# Reshaping a minibinder for the molybdopterin synthase sulfur carrier subunit

The target was the molybdopterin synthase sulfur carrier subunit from Synergistota.

Target sequence: MIRVSFYGMVREIVGEKETQVEAEGSVADLLEALSGRYGMRFGEKVLKTPERDLDLILILNGRHIEHIGGLSAAVKEGDHLAVFPLVGGG

Starting binder sequence: SERARLIARLRRLVRIIKEKAPDDENFVEEAEAIEKYIEALTNRDLKSLIKAYEQKIERKARQ

Folding the sequences together gives this model.
């Protein structure tokens, strides 16, 4: 299981402070699993920016994913992902 | 440096918001997480969060 903590507006959109997800592969696979769980509210409101691929700040085990491979960064059992909104307007 | 100035500014904004809304549990937890991870944030992320938090403070000041 991978622990996912939501902050700010993301927490309000998903309705939870934290969840656990069973995922293999990459951060991208983990985000797809979250989209499946939370449906259109996560996909539309959280993942909406094609230019950046994300509207989020993603920190995996204390490291920003841009330094460890971006969306291709590997995830494994026991990892922790912190999710912040990239833009905090409203 | 620019990075050091951005970090200092975001820390100050986060502290102000925690002082203004100490009972807003979600807000306080977000602020604490930002402080925890602040050294991992990129300059782009720092600028975005600063802008968002300045806007939140302005909205509260007008209410």

Every structure and binding outcome here is a computational prediction, and none was measured in an assay.

## Helices 2 and 3 along the target's loops

The first mutant carried A52N, in the binder's third helix, where Ala52 rested against the target's Gly88. The resulting complex was predicted to hold together about as tightly as the starting one. Asn52 only grazed the target's Val87, so the larger, polar side chain apparently found little to do. The starting sequence remained the best design so far.

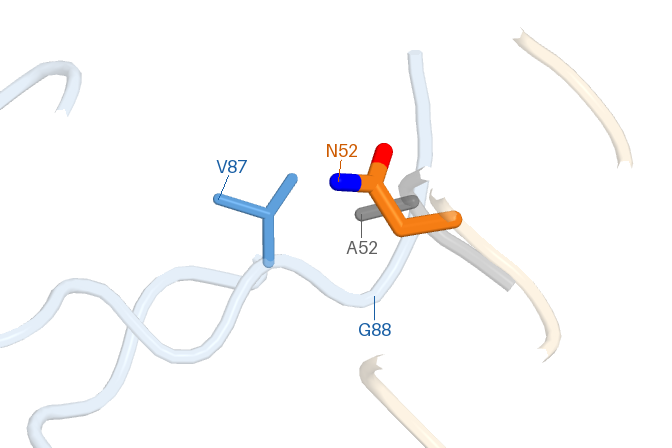
A52N beside target Val87 and Gly88, with the old side chain in gray, the new one in orange and target residues in blue. In every panel, a dashed line is a polar contact in that particular model; the text counts only contacts that most of the models share.

The next mutant combined E25M and E30P in helix 2. The binder's Glu25 had formed a salt bridge with target Lys17, and its Glu30 had leaned on target Tyr7. For this binder, the pair was predicted to hinder binding, and it was dropped. The binder shifted on the target, with Met25 finding no lasting partner and Pro30 lying against target Gly8. Losing a charge pair could have been responsible, as could placing proline, which cannot donate a backbone hydrogen bond, in a helix.

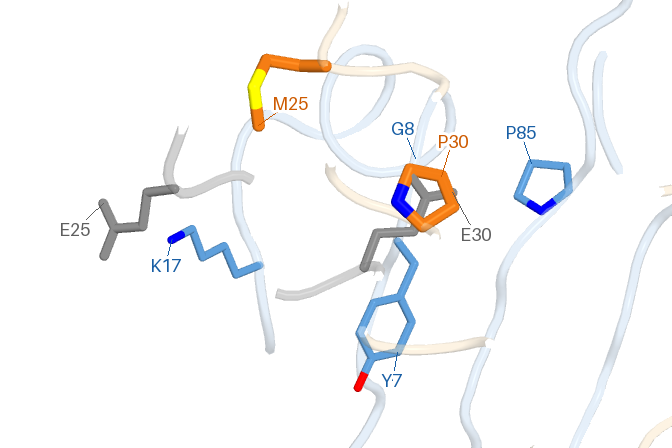
E30P and E25M with target Tyr7, Gly8, Lys17 and Pro85.

R44Y replaced a helix 3 arginine that just brushed the target's Leu86. Carrying it, the binder was expected to attach about as firmly as before, and the change was not kept. Tyr44 made fuller contact with that leucine, but an aromatic ring here seemed to add little.

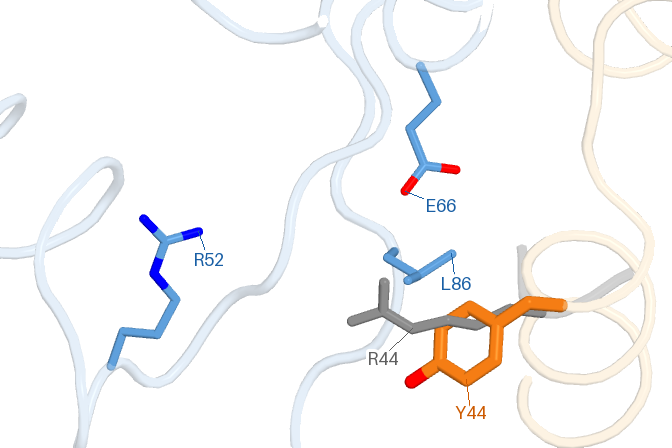
R44Y with target Arg52, Glu66 and Leu86.

R44K altered the same arginine and came with K56Q, at a binder lysine that had no regular contact with the target. The prediction for this variant: it bound about the same, so the starting design stayed. Neither Lys44 nor Gln56 settled against the target, suggesting that the interface depended little on either position.

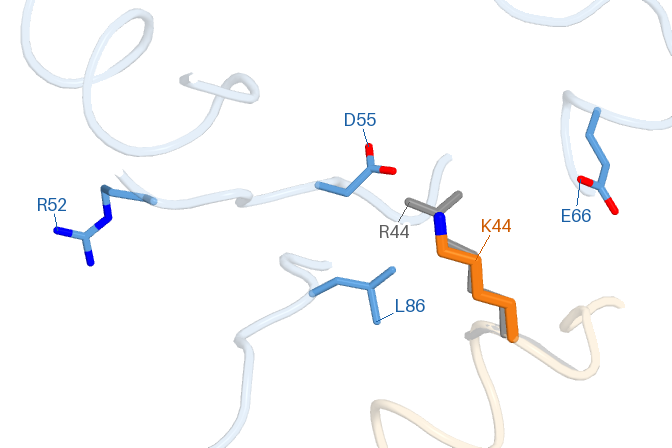
R44K with target Arg52, Asp55, Glu66 and Leu86.

Q55A shortened the binder's Gln55, which skimmed Gly89 in the target's tail. It made essentially no difference to predicted binding and was set aside. Ala55 lost that faint contact, which had probably been worth very little.

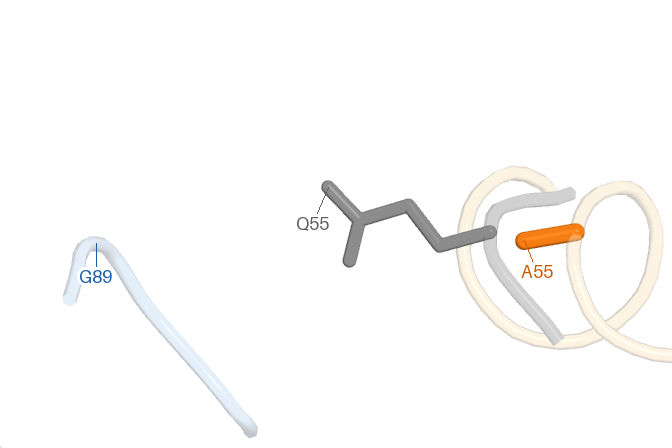
Q55A near target Gly89.

## The aromatic patch and the His64 side

A33G removed a methyl group from helix 2, where the binder's Ala33 sat against the target's Tyr7 and Phe84. When binding was modelled, the change helped greatly, and this mutant became the best design so far.

Gly33 made only glancing contact with the two rings. Further along the helix, the binder's Asn26 left target Arg11, settled against target Gly8, and formed hydrogen bonds to that glycine's backbone and to target Glu12. Glycine usually costs a helix some stability, but here the missing methyl may have let helix 2 seat more comfortably on the aromatic patch. A side chain that touches the target can also be in the way.

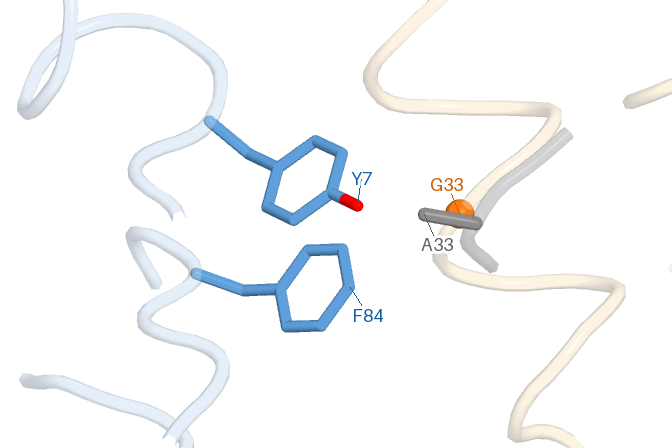
A33G facing target Tyr7 and Phe84.

With Gly33 carried forward, the next mutant added T42I and L49I. The binder's Thr42, in the loop before helix 3, had touched target His64, while its Leu49 lay against target Ile57 and Leu86. This complex was predicted to be less tight than the best design so far. Ile42 still met the histidine, but Ile49 retained only the Ile57 contact. Isoleucine branches closer to the backbone than leucine and may have fitted this spot less well, though the loop change could also have contributed.

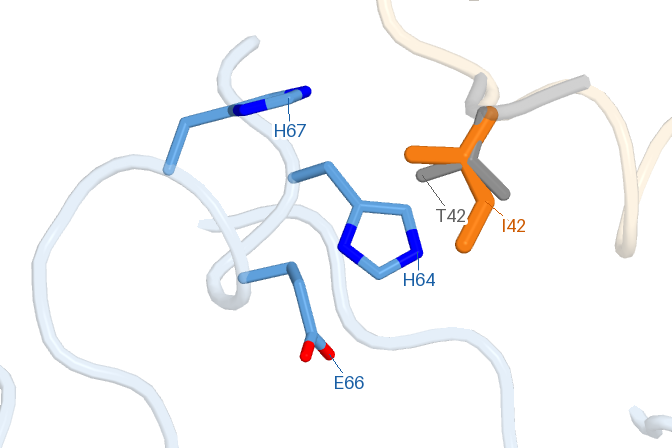
T42I with target His64, Glu66 and His67.

## Helix 2 and the target's Gly8 loop

E25D and E30D each shortened a binder glutamate by one carbon. Glu25 had paired with target Lys17, and Glu30 had rested on target Tyr7, Gly8 and Pro85. In this binder, the two changes were computed to hinder binding severely.

Asp25 lost the lysine. Asp30 gained a hydrogen bond to the backbone of target Gly8 and a salt bridge with target Arg11, while the binder's Glu29 lost its own bridge to that arginine. Since the charges were unchanged, reach probably mattered, perhaps along with aspartate's poorer fit in helices.

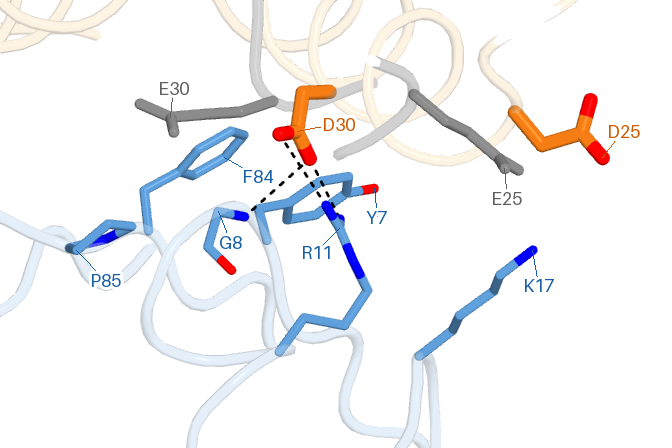
E30D and E25D with target Tyr7, Gly8, Arg11, Lys17, Phe84 and Pro85.

N26L and Y37W came next. The binder's Asn26 had hydrogen-bonded to target Gly8 and Glu12, and its Tyr37 had covered target Ile59, Gly62, Ala82 and Phe84. With both changes, the binder was expected to attach far less firmly.

Leu26 touched target Gly8 and Met9, but its side chain could form no hydrogen bonds. Trp37 kept the tyrosine's partners and added target His80 and Tyr7, hydrogen-bonding to the latter. Meanwhile the binder's Glu29 lost its salt bridges to target Arg11 and Lys17. The wider contact apparently failed to repay the disturbed polar network, although neither change was tested alone.

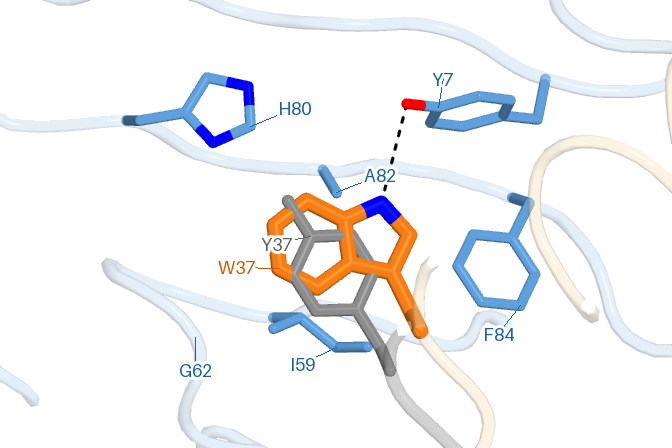
Y37W among target Tyr7, Ile59, Gly62, His80, Ala82 and Phe84.

N26E, on its own, put an acid in place of the binder amide that bonded to target Gly8 and Glu12. It made predicted binding weaker. Glu26 lost both hydrogen bonds and brought its negative charge close to that of target Glu12. Asparagine's compact, hydrogen-bond-donating side chain probably suited the site better, and repulsion may have added to the cost.

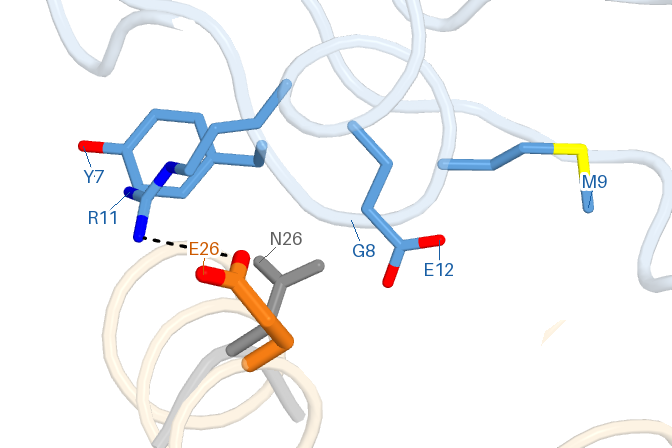
N26E with target Tyr7, Gly8, Met9, Arg11 and Glu12.

Another mutant joined E30W to R44Y. The binder's Glu30 had contacted target Tyr7, Gly8 and Pro85, whereas its Arg44 now had no consistent partner. Evaluated computationally, the combination hurt binding badly.

Trp30 lay against target Gly8 and Pro85 and bonded to the proline's backbone, but the Tyr7 contact went, as did the bond from binder Asn26 to target Gly8. Tyr44 stayed clear of the target. Because R44Y had been neutral in the starting design, the bulky tryptophan was the likelier cause.

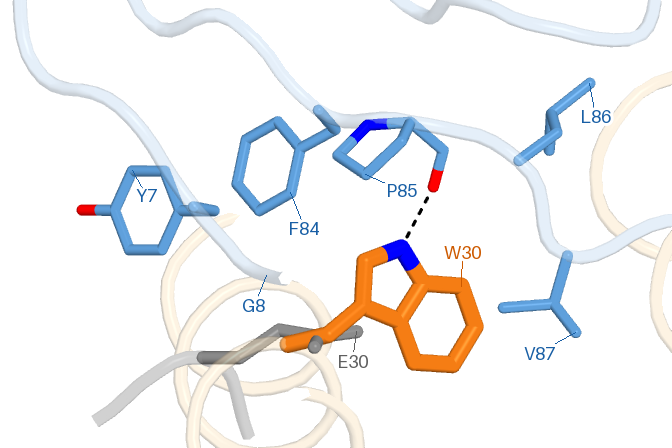
E30W with target Tyr7, Gly8 and Phe84 through Val87.

N26H was then paired with A40L. Beyond the binder's Asn26, with its bonds to target Gly8 and Glu12, this altered Ala40, which lightly touched target Ile59, Gly62, Arg63, His64 and His67. The modelled complex bound much less tightly than the best design so far, still the A33G mutant.

His26 kept a hydrogen bond to target Glu12 but lost Gly8, and Leu40 pressed against target Ile59 and Gly62. The binder's Glu29 gave up both salt bridges, with its Glu32 taking over target Arg11. Either larger side chain could have nudged helix 2 out of its preferred seat.

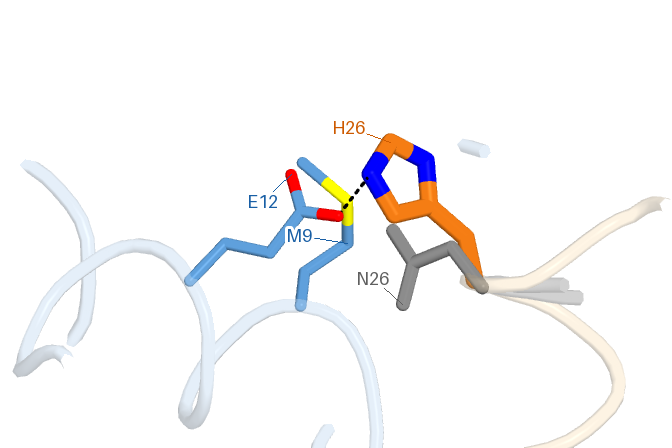
N26H near target Met9 and Glu12, with the old binder laid onto the new pose.

## Helix 3 and the Ile57–Leu86 surface

Q55A and E58A trimmed two residues toward the binder's C-terminus, neither in sustained contact with the target. For this binder, the pair was neutral in the prediction and was not retained. The alanines made no lasting contact either, consistent with this stretch lying outside the interface.

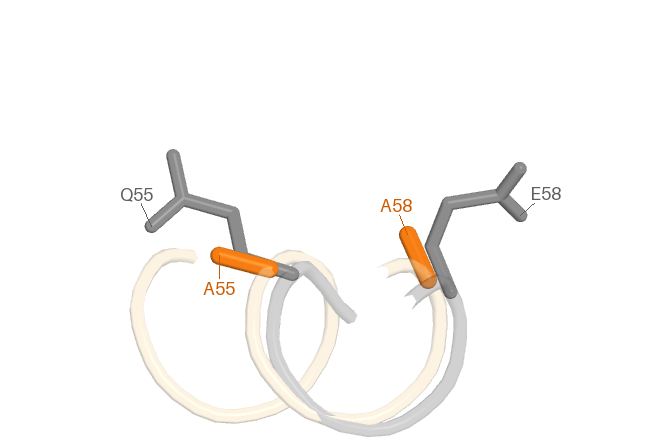
Q55A and E58A, with no target residue close enough to draw.

T42S and L49V shrank the binder's Thr42, which had met target His64, and its Leu49, which had met target Ile57 and Leu86. Carrying these changes, the binder was predicted to hold on less firmly.

Val49 scarcely reached the leucine's partners, and Ser42 only brushed target Glu66. The binder's Asp45 also ended up near that like-charged glutamate, and its Asn26 lost hold of target Gly8. As with the earlier isoleucine pair, poorer packing at position 49 was a plausible cause that could not be separated from the change at 42.

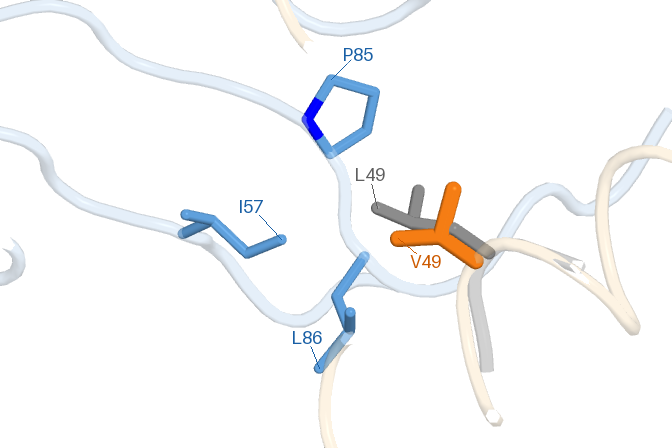
L49V with target Ile57, Pro85 and Leu86.

D45E and S48I sat one helical turn apart. The binder's Asp45 had touched target Ile57 and hydrogen-bonded to target His64, while its Ser48 lay against target Leu86. Here was the computed verdict: the variant bound better. It became the best design so far, and both changes were carried forward alongside A33G.

Glu45 preserved the aspartate's interactions and also nestled against target His64 and Leu86, while Ile48 offered that leucine a hydrophobic partner. Longer reach and better burial of nonpolar surface could each explain the gain, so the credit belonged to the pair.

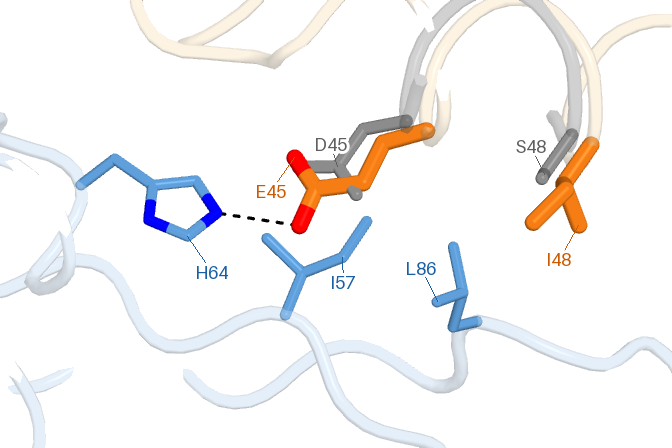
D45E and S48I with target Ile57, His64 and Leu86.

A52N returned on this new background, where the binder's Ala52 had no persistent target contact. It left predicted binding about the same and was not adopted. Asn52 did form a hydrogen bond to the backbone of target Val87, but such a bond at the rim may do little more than replace one with water.

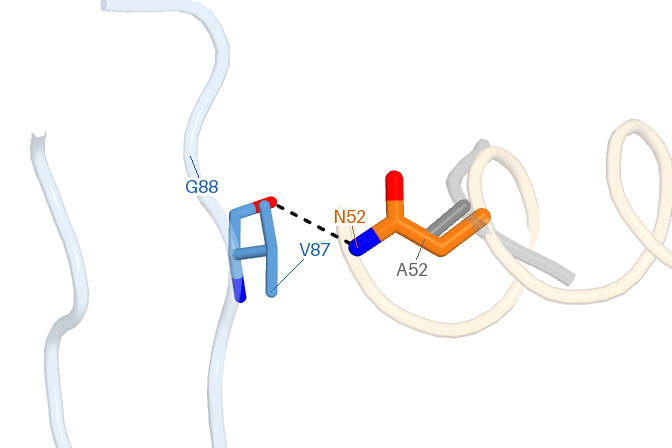
A52N next to target Val87 and Gly88.

## Position 26 and helix 1

N26E was also tried again, now with the binder's Asn26 hydrogen-bonded only to target Glu12. In the computed evaluation it hurt binding, and asparagine stayed. This time Glu26 formed a salt bridge with target Arg11. Repulsion alone was therefore an unlikely explanation for both N26E results, whose common feature was the loss of asparagine's hydrogen bonding.

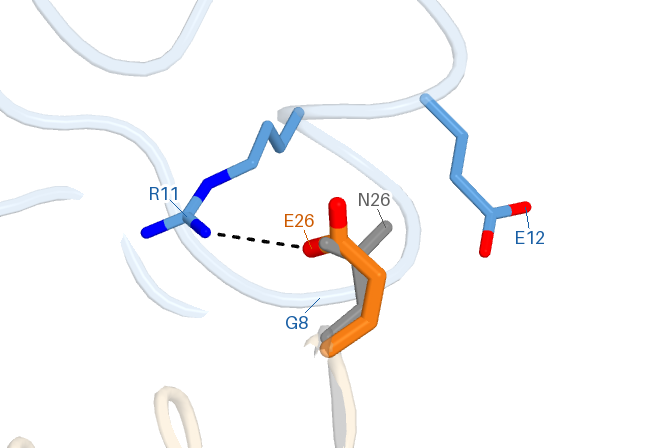
N26E with target Gly8, Arg11 and Glu12.

R12E and E19R reversed the charges of the binder's Arg12 and Glu19, two helix 1 residues that did not engage the target. The complex was predicted to be about as tight as with the best design so far, which stayed unchanged. Neither new side chain found a partner on the target, and the net charge was the same, which probably explained the indifference.

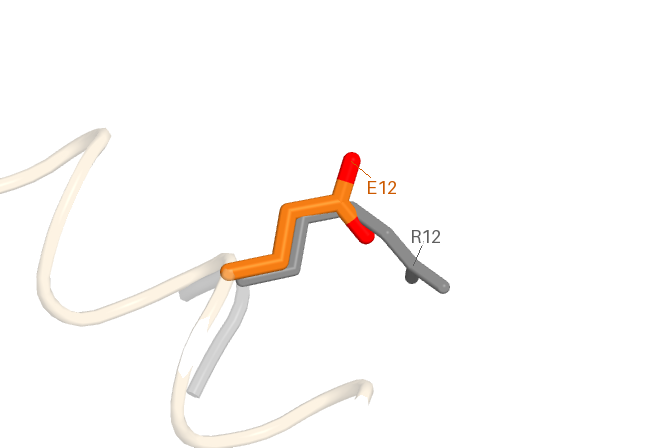
R12E on the binder, with no target residue near enough to draw.

## What this target wants from a binder

The best design overall carried A33G, D45E and S48I. It was predicted to bind far better than the starting design, with a confidently modelled interface.

Final binder sequence: SERARLIARLRRLVRIIKEKAPDDENFVEEAEGIEKYIEALTNRELKILIKAYEQKIERKARQ

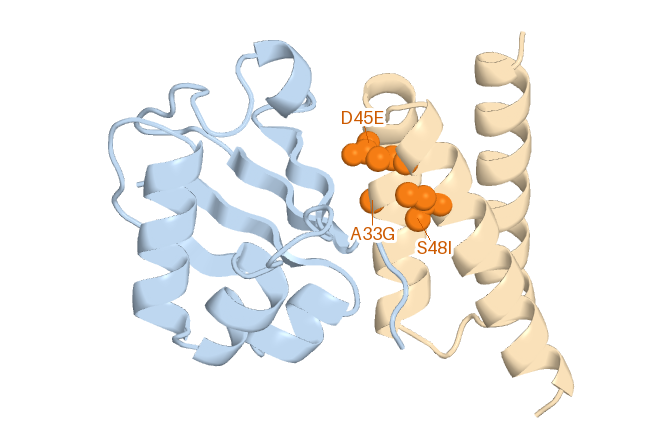
The whole final complex, with the target in pale blue, the binder in pale orange and the side chains that differ from the start as orange spheres.

On helix 2, the predictions favored glycine at binder position 33, opposite target Tyr7 and Phe84, the only change that helped in isolation. Nearby, the binder's Ile34 and Tyr37 supplied hydrophobic and aromatic contact with target Phe84. The polar end favored long acidic side chains, with binder Glu25 and Glu29 reaching target Lys17, Glu29 also pairing with target Arg11, and Glu30 lying across target Tyr7, Gly8 and Pro85. Binder position 26 did best as asparagine, a small neutral partner for target Glu12.

On helix 3, the predictions favored glutamate at 45 together with isoleucine at 48, plus leucine at 49, covering target Ile57, His64 and Leu86. In the final model, binder Leu41 also touched target Ile57 and binder Arg44 paired with target Asp53, although replacing that arginine had mattered little in the starting design. The changes tried in helix 1 and from position 52 onward were roughly neutral.

The predictions argued against replacing the binder's Asn26. On the evidence of paired changes, they also disfavored shortening its glutamates at 25 and 30, putting proline at 30, adding bulk at 30, 37 or 40, and altering Thr42 and Leu49 together. Several of those mutants gained contacts and still lost predicted affinity, so the models appeared to favor a comfortably seated helix 2 with its polar network intact over extra contact alone.